User: The target is a CHASE3 domain-containing protein from Gammaproteobacteria: MSGVTETRLKVYQATALFSVLFALVGFSYNVWRLEVTEHNSNVREASFELLLQLAELEQVVYAAHYDRDLERGSPRDGWVKVGLINDLSGTCGEAVVASAAVLKAVWSSNWAQMAEQSSATDAVVTAIDDTRAEVRAVLSTLN
The starting binder is a nanobody, numbered sequentially rather than by an antibody scheme: DVQLVESGGGLVQPGGSLRLSCAASESILDIRLMAWYRQGPGEQRELVAVINRRGFAIYADSVKGRFTISRDNAKNMVYLLMSNLRPEDTAVYYCNRGSRGPWGQGTQVTVSS

Here is the predicted structure of the unmutated complex.
């Protein structure tokens, strides 16, 4: 009787410990899922804002070059948008950071010539397109 | 998937030079960004240089003026010419298409006396 009672107590204790461990694993999984969902929501929001800023930057470039309209194509507005694109890129991962950095460098080198020189405009538009492609790739990986 | 294989690493003395190569399994003409990254012992991977499809390149501040990235679309190759190497350049160097996986094995560069 004593040996059987002690064995049952050990089984109950092991079962209780096992149940607590499973509950902790389940809770940890749920916490992890909440963090992933919040992260993806932040990345998606930043990505949509990036797509908007990239589209607006492209309008600045076209207004300056094709429309010869330096109010709508103001280099100052372009610098502001390039800065915001770089600030937002960190939320979207290394590929977007890298493409946004290249875009900033291309803009710095070409903003003064883009109204007159199609090669400067093409360089800036290429960098915008490359950054847009990276942002879209990030969006396609989100659930 | 484009497979990228890094090579050209080795042991060099401070002030020496190396040229790293990245061979692609497919044409790189349509790949928008090609980049070199490095990871030192116990450190996070960091961007070293990026080149876009028009040949415009940027560099990390720590390597600017010493390293040159280039791409040869005809040979499907990306290069990193490293000059005036310092002990802090010791790392595994990786070639990647804009930080997208998968990563290759990399090539070890060791700069020591």
């Amino acid at each position: 009787m004593s040996g059987v009672t002690e064995t049952r107590l050990k089984v109950y204790q092991a079962t209780a410990l096992f149940s607590v461990l499973f509950a902790l694993v389940g809770f940890s999984y749920n916490v992890w899922r909440l963090e992933v969902t919040e992260h993806n929501s932040n990345v998606r929001e930043a990505s949509f804002e990036l797509l908007l800023q990239l589209a607006e930057l492209e309008q600045v470039v076209y207004a300056a070059h094709y429309d010869r309209d330096l109010e709508r194509g103001s280099p100052r507005d372009g610098w502001v948008k390039v800065g915001l694109i770089n600030d937002l890129s960190g939320t979207c991962g290394e590929a977007v950071v890298a493409s946004a950095a290249v875009l900033k460098a291309v803009w710095s080198s070409n903003w003064a010539q883009m109204a007159e020189q199609s090669s400067a405009t093409d360089a800036v538009v290429t960098a915008i397109d490359d950054t847009r492609a990276e942002v879209r790739a990030v969006l396609s990986t989100l659930n | 998937d484009v497979q990228l294989v890094e090579s050209g690493g080795g042991l060099v003395q401070p002030g020496g030079s190396l040229r790293l190569s990245c061979a692609a399994s497919e044409s790189i003409l349509d790949i928008r960004l090609m980049a070199w990254y490095r990871q030192g012992p116990g450190e996070q991977r960091e961007l070293v240089a990026v080149i876009n499809r028009r040949g415009f390149a940027i560099y990390a501040d720590s390597v600017k003026g010493r390293f040159t990235i280039s791409r040869d679309n005809a040979k499907n190759m990306v290069y990193l010419l490293m000059s005036n190497l310092r002990p802090e350049d010791t790392a595994v160097y990786y070639c990647n298409r804009g930080s997208r996986g998968p990563w290759g094995q990399g090539t070890q560069v060791t700069v020591s006396s």
Where do they meet?

Reply: On a helical face of the target, where small and hydrophobic residues such as Ala95, Val102 and Val106 lie near acidic Asp130 and Glu134. All structures and binding effects here are computed, not measured. The starting design is the first incumbent, the best so far, which each variant builds on and is compared with.

User: Is Leu33Phe something I'd regret ordering?

Reply: Probably; predicted binding gets worse. Leu33, in CDR1, rests against the target's Ser99. With the larger ring there, the model finds no reliable placement, so the cause is unclear.

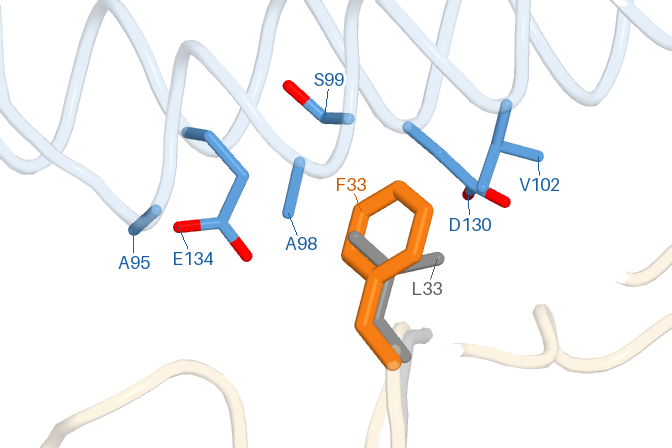
Leu33Phe near the target's Ser99 and Val102, with the old side chain gray, the new one orange and target residues blue. Each close-up shows one of several predicted models, with close polar atoms joined by dashes; the text follows the consensus of the predictions, so the two can differ.

User: If the binder carried Asn52Leu + Phe56Asp, would binding get stronger?

Reply: No, it is expected to weaken. In CDR2, Asn52 touches the target's Val102, while Phe56 covers Ala105, Val106 and Ser109. The variant docks uncertainly, and neither mutation can be singled out.

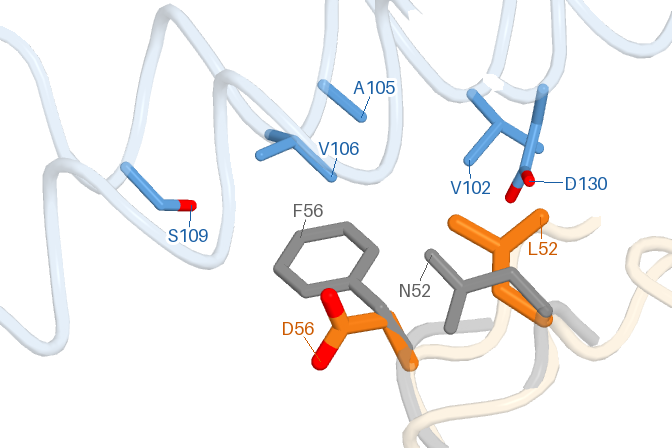
Asn52Leu + Phe56Asp laid onto the earlier pose, near the target's Val102, Ala105, Val106 and Ser109.

User: How does Arg54Tyr alter the interaction?

Reply: It diminishes the modelled interaction. Arg54, in CDR2, lies against the target's Asp122, Ala123 and Thr126. Tyrosine yields no dependable pose; a flexible, positive chain may suit this acidic neighbourhood better.

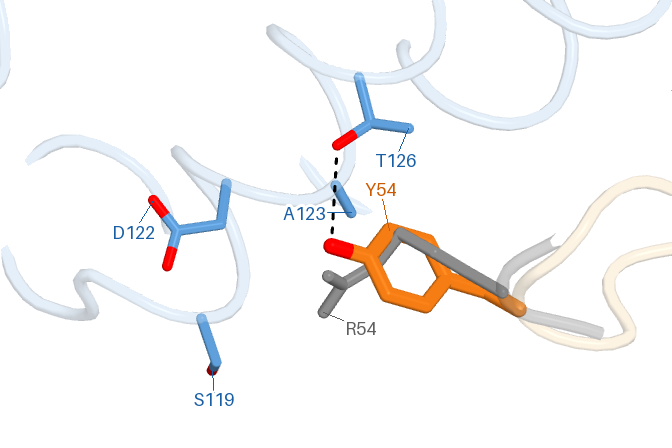
Arg54Tyr beside the target's Asp122, Ala123 and Thr126.

User: Does Arg53Trp make the binder less effective?

Reply: Yes, by prediction. Arg53, also in CDR2, touches the target's Thr126 and forms a salt bridge with Asp130. Tryptophan cannot pair charges, which may be why the pose becomes uncertain.

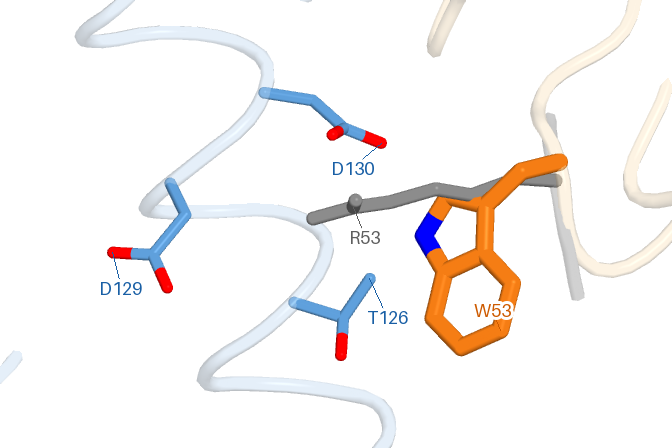
Arg53Trp beside the target's Thr126 and Asp130.

User: I only have budget for improvements. Does Ser99Arg qualify?

Reply: It doesn't; computed binding goes down. The binder's Ser99, in CDR3, hydrogen-bonds to the target's Glu94. Arginine offers a complementary charge but gives no trustworthy complex, perhaps because it is too long here.

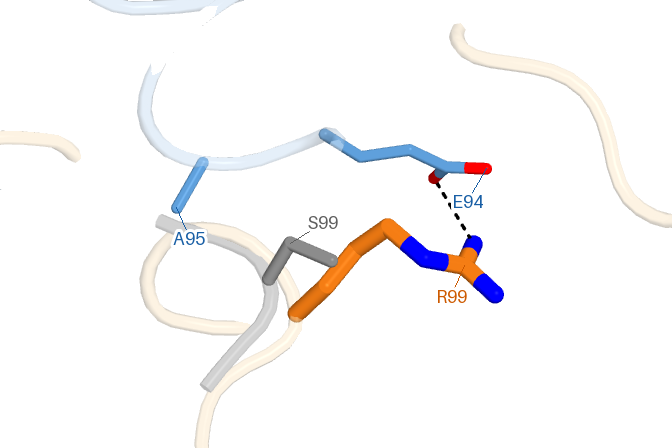
Ser99Arg near the target's Glu94 and Ala95.

User: What happens to binding with Val50Met?

Reply: It likely goes down. Val50, in CDR2, sits against the target's Val102. Methionine leaves the docking unresolved; its longer chain may disturb a compact fit between the valines.

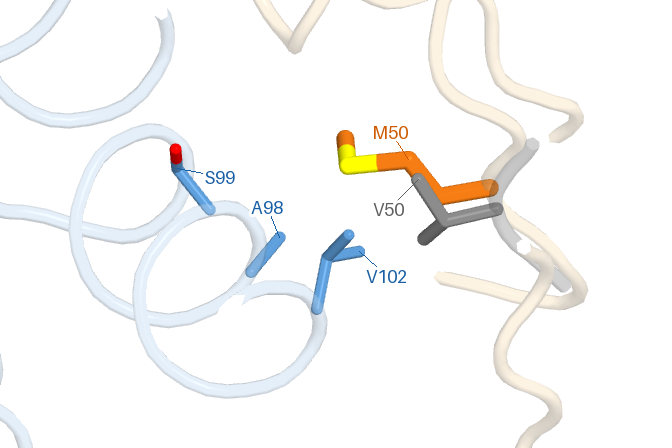
Val50Met near the target's Ala98, Ser99 and Val102.

User: Would I regret ordering Phe56Asp alone?

Reply: No, predicted binding improves, making this the incumbent. Asp56 keeps the target's Val106 but gives up Ala105 and Ser109, and the binder's Arg53 leaves Thr126. Those losses don't explain the gain. The result does suggest that Asn52Leu hurt the earlier pair.

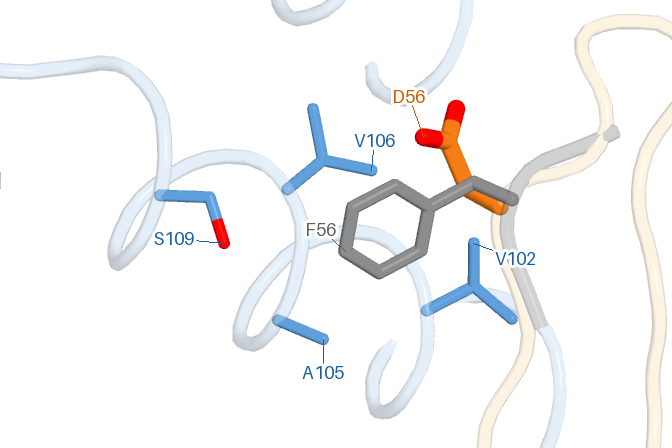
Phe56Asp near the target's Ala105, Val106 and Ser109.

User: If this incumbent carried Leu33Phe, would binding strengthen?

Reply: No, it is expected to weaken. Leu33 now reaches the target's Glu134 as well as Ser99, but phenylalanine again leaves the binder's placement in doubt.

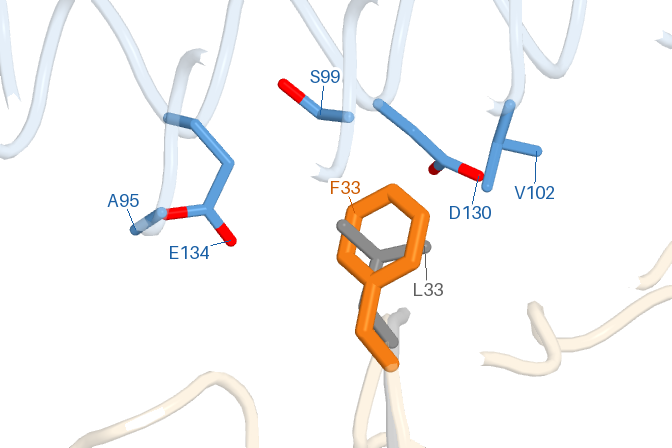
Leu33Phe near the target's Ser99, Val102 and Glu134.

User: How does Arg32Lys + Ser99His alter the interaction?

Reply: It greatly diminishes the modelled interaction. Arg32, in CDR1, touches the target's Ala133 and forms a salt bridge with Asp130, while the binder's Ser99 hydrogen-bonds to Glu94. No credible pose emerges, and either mutation could be responsible.

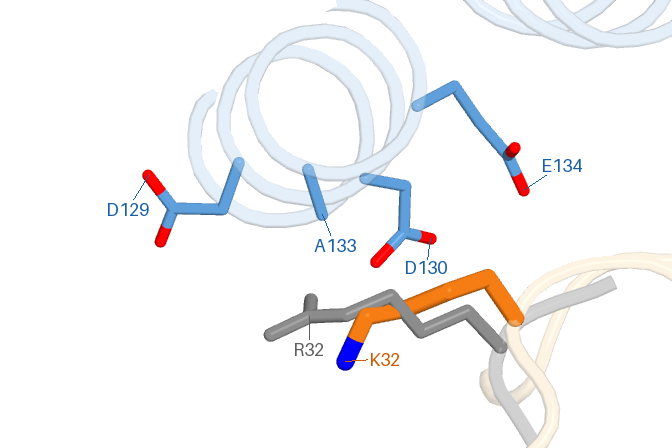
Arg32Lys near the target's Asp130 and Ala133.

User: Does Leu33Phe + Asp56Tyr make the binder less effective?

Reply: No, it is predicted to be more effective and becomes the incumbent. Phe33 keeps the target's Ser99 and Glu134 and adds Val102 and Asp130. Tyr56 keeps Val106, reaches Ala123 and hydrogen-bonds to Asn110, which phenylalanine's side chain cannot do. The binder's Ser99 stops nestling against Glu94.

Leu33Phe lost in both earlier backgrounds, so tyrosine may support a pose that accommodates the ring. Asp56Tyr is untested alone, however, so credit belongs to the pair.

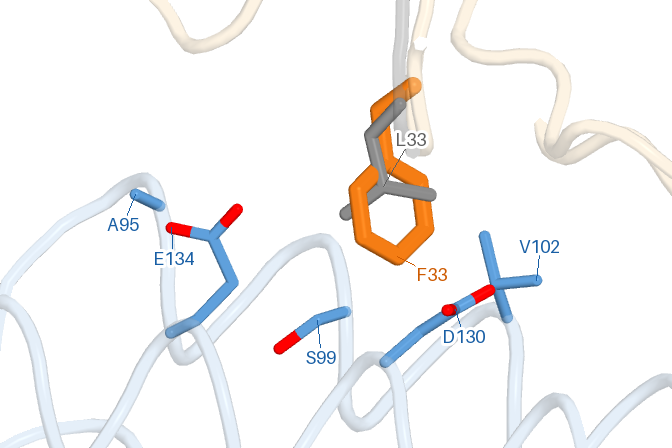
Leu33Phe among the target's Ser99, Val102, Asp130 and Glu134.

User: Does Gly98Leu qualify for my improvements-only budget?

Reply: It qualifies; computed binding rises sharply, and it takes over as incumbent. Gly98, in CDR3, only grazes the target's Ala95, whereas leucine sits firmly against it. The added side chain probably fills a gap and buries hydrophobic surface.

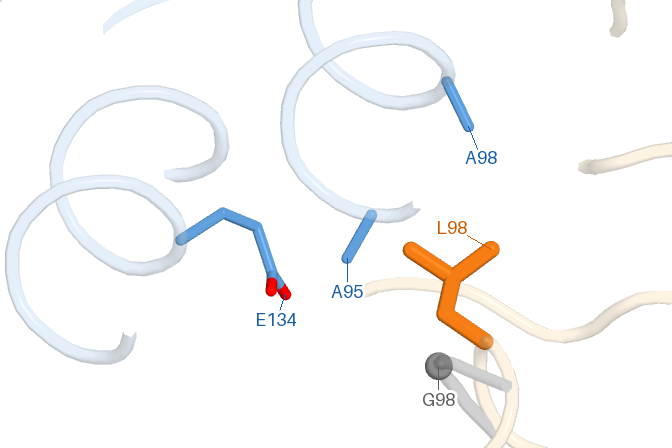
Gly98Leu beside the target's Ala95.

User: What happens to binding with Ile58Val?

Reply: It likely stays put, so Ile58 remains. In this CDR2 position both side chains touch the target's Ala101 and Val102, suggesting that isoleucine's extra carbon contributes little.

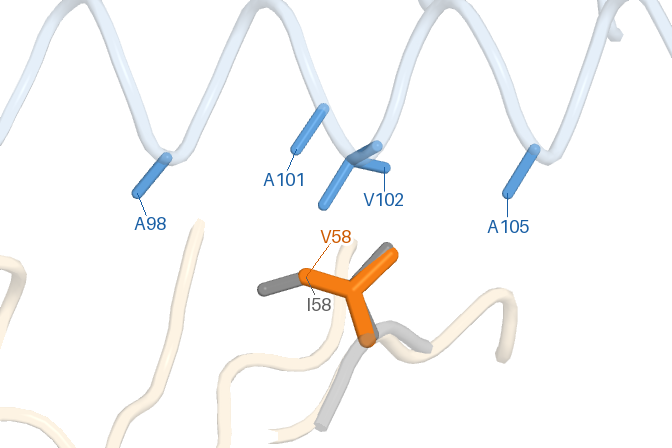
Ile58Val beside the target's Ala101 and Val102.

User: Is Phe33Arg an order I'd regret?

Reply: Probably; predicted binding gets much worse. Phe33 spans the target's Ser99, Val102, Asp130 and Glu134. Despite those acids, arginine produces no convincing complex. In this background, the spot seems to need nonpolar packing more than charge.

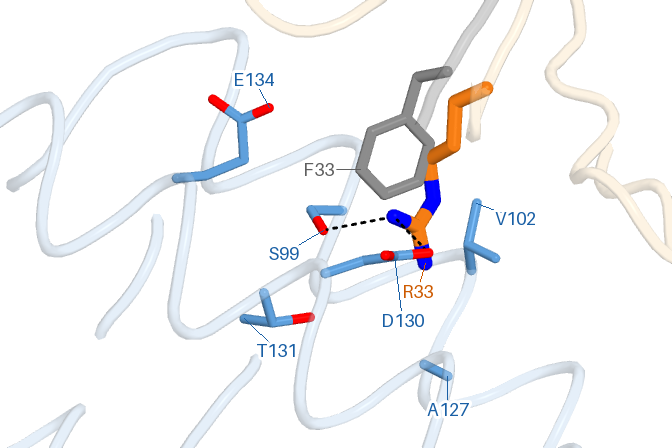
Phe33Arg among the target's Ser99, Val102, Asp130 and Glu134.

User: If the binder carried Ile58Asn, would binding get stronger?

Reply: No, it is expected to stay about the same, and the incumbent stands. Asparagine retains isoleucine's contacts with the target's Ala101 and Val102, so this position apparently tolerates polarity too.

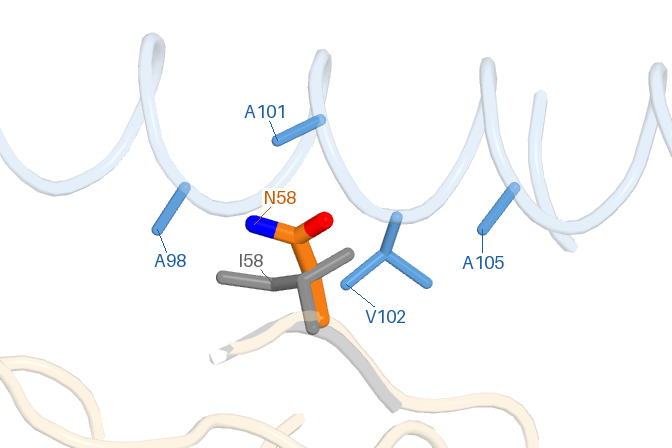
Ile58Asn beside the target's Ala101 and Val102.

User: How does Arg32Lys alone alter the interaction?

Reply: The modelled interaction is essentially unaltered, so Arg32 stays. In this incumbent it touches the target's Asp130 and Ala133 without a salt bridge. Lysine does likewise, and the binder's Arg53 regains Thr126. This points to Ser99His in the earlier pair's loss, though the background has since changed.

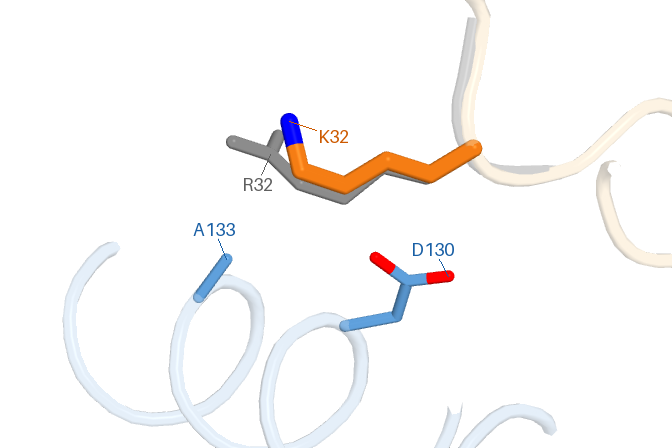
Arg32Lys beside the target's Asp130 and Ala133.

User: Which design is best overall?

Reply: The one carrying Leu33Phe + Phe56Tyr + Gly98Leu, with a confidently modelled interface and far better predicted binding than the start: DVQLVESGGGLVQPGGSLRLSCAASESILDIRFMAWYRQGPGEQRELVAVINRRGYAIYADSVKGRFTISRDNAKNMVYLLMSNLRPEDTAVYYCNRLSRGPWGQGTQVTVSS

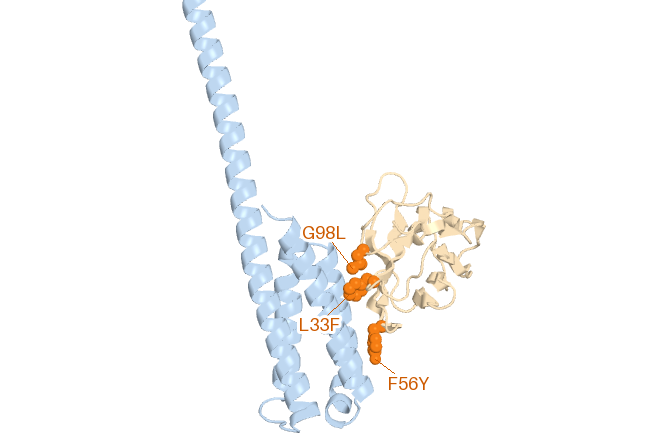
The whole final complex, target pale blue and binder pale orange, with side chains that differ from the start as orange spheres.

User: What does this target want from a binder?

Reply: The predictions favor hydrophobic packing flanked by polar anchors. Binder Leu98 against the target's Ala95 is the clearest single gain. Phe33, over the target's Ser99 and Val102, is favored together with Tyr56, which covers Val106 and hydrogen-bonds to Asn110. The binder's Val50 and Asn52 are best kept beside the target's Val102.

They also favor the binder's arginines near target acids: Arg53 with Asp130, Arg54 by Asp122, and Arg100, never varied, with Glu134. Binder position 32 accepts lysine, and 58 accepts valine or asparagine.

They disfavor aromatic replacements at binder positions 53 and 54, methionine at 50, probably leucine at 52, and larger residues at 99. A nearby acid is not reason enough to add arginine: at both 33 and 99, it lowers predicted binding.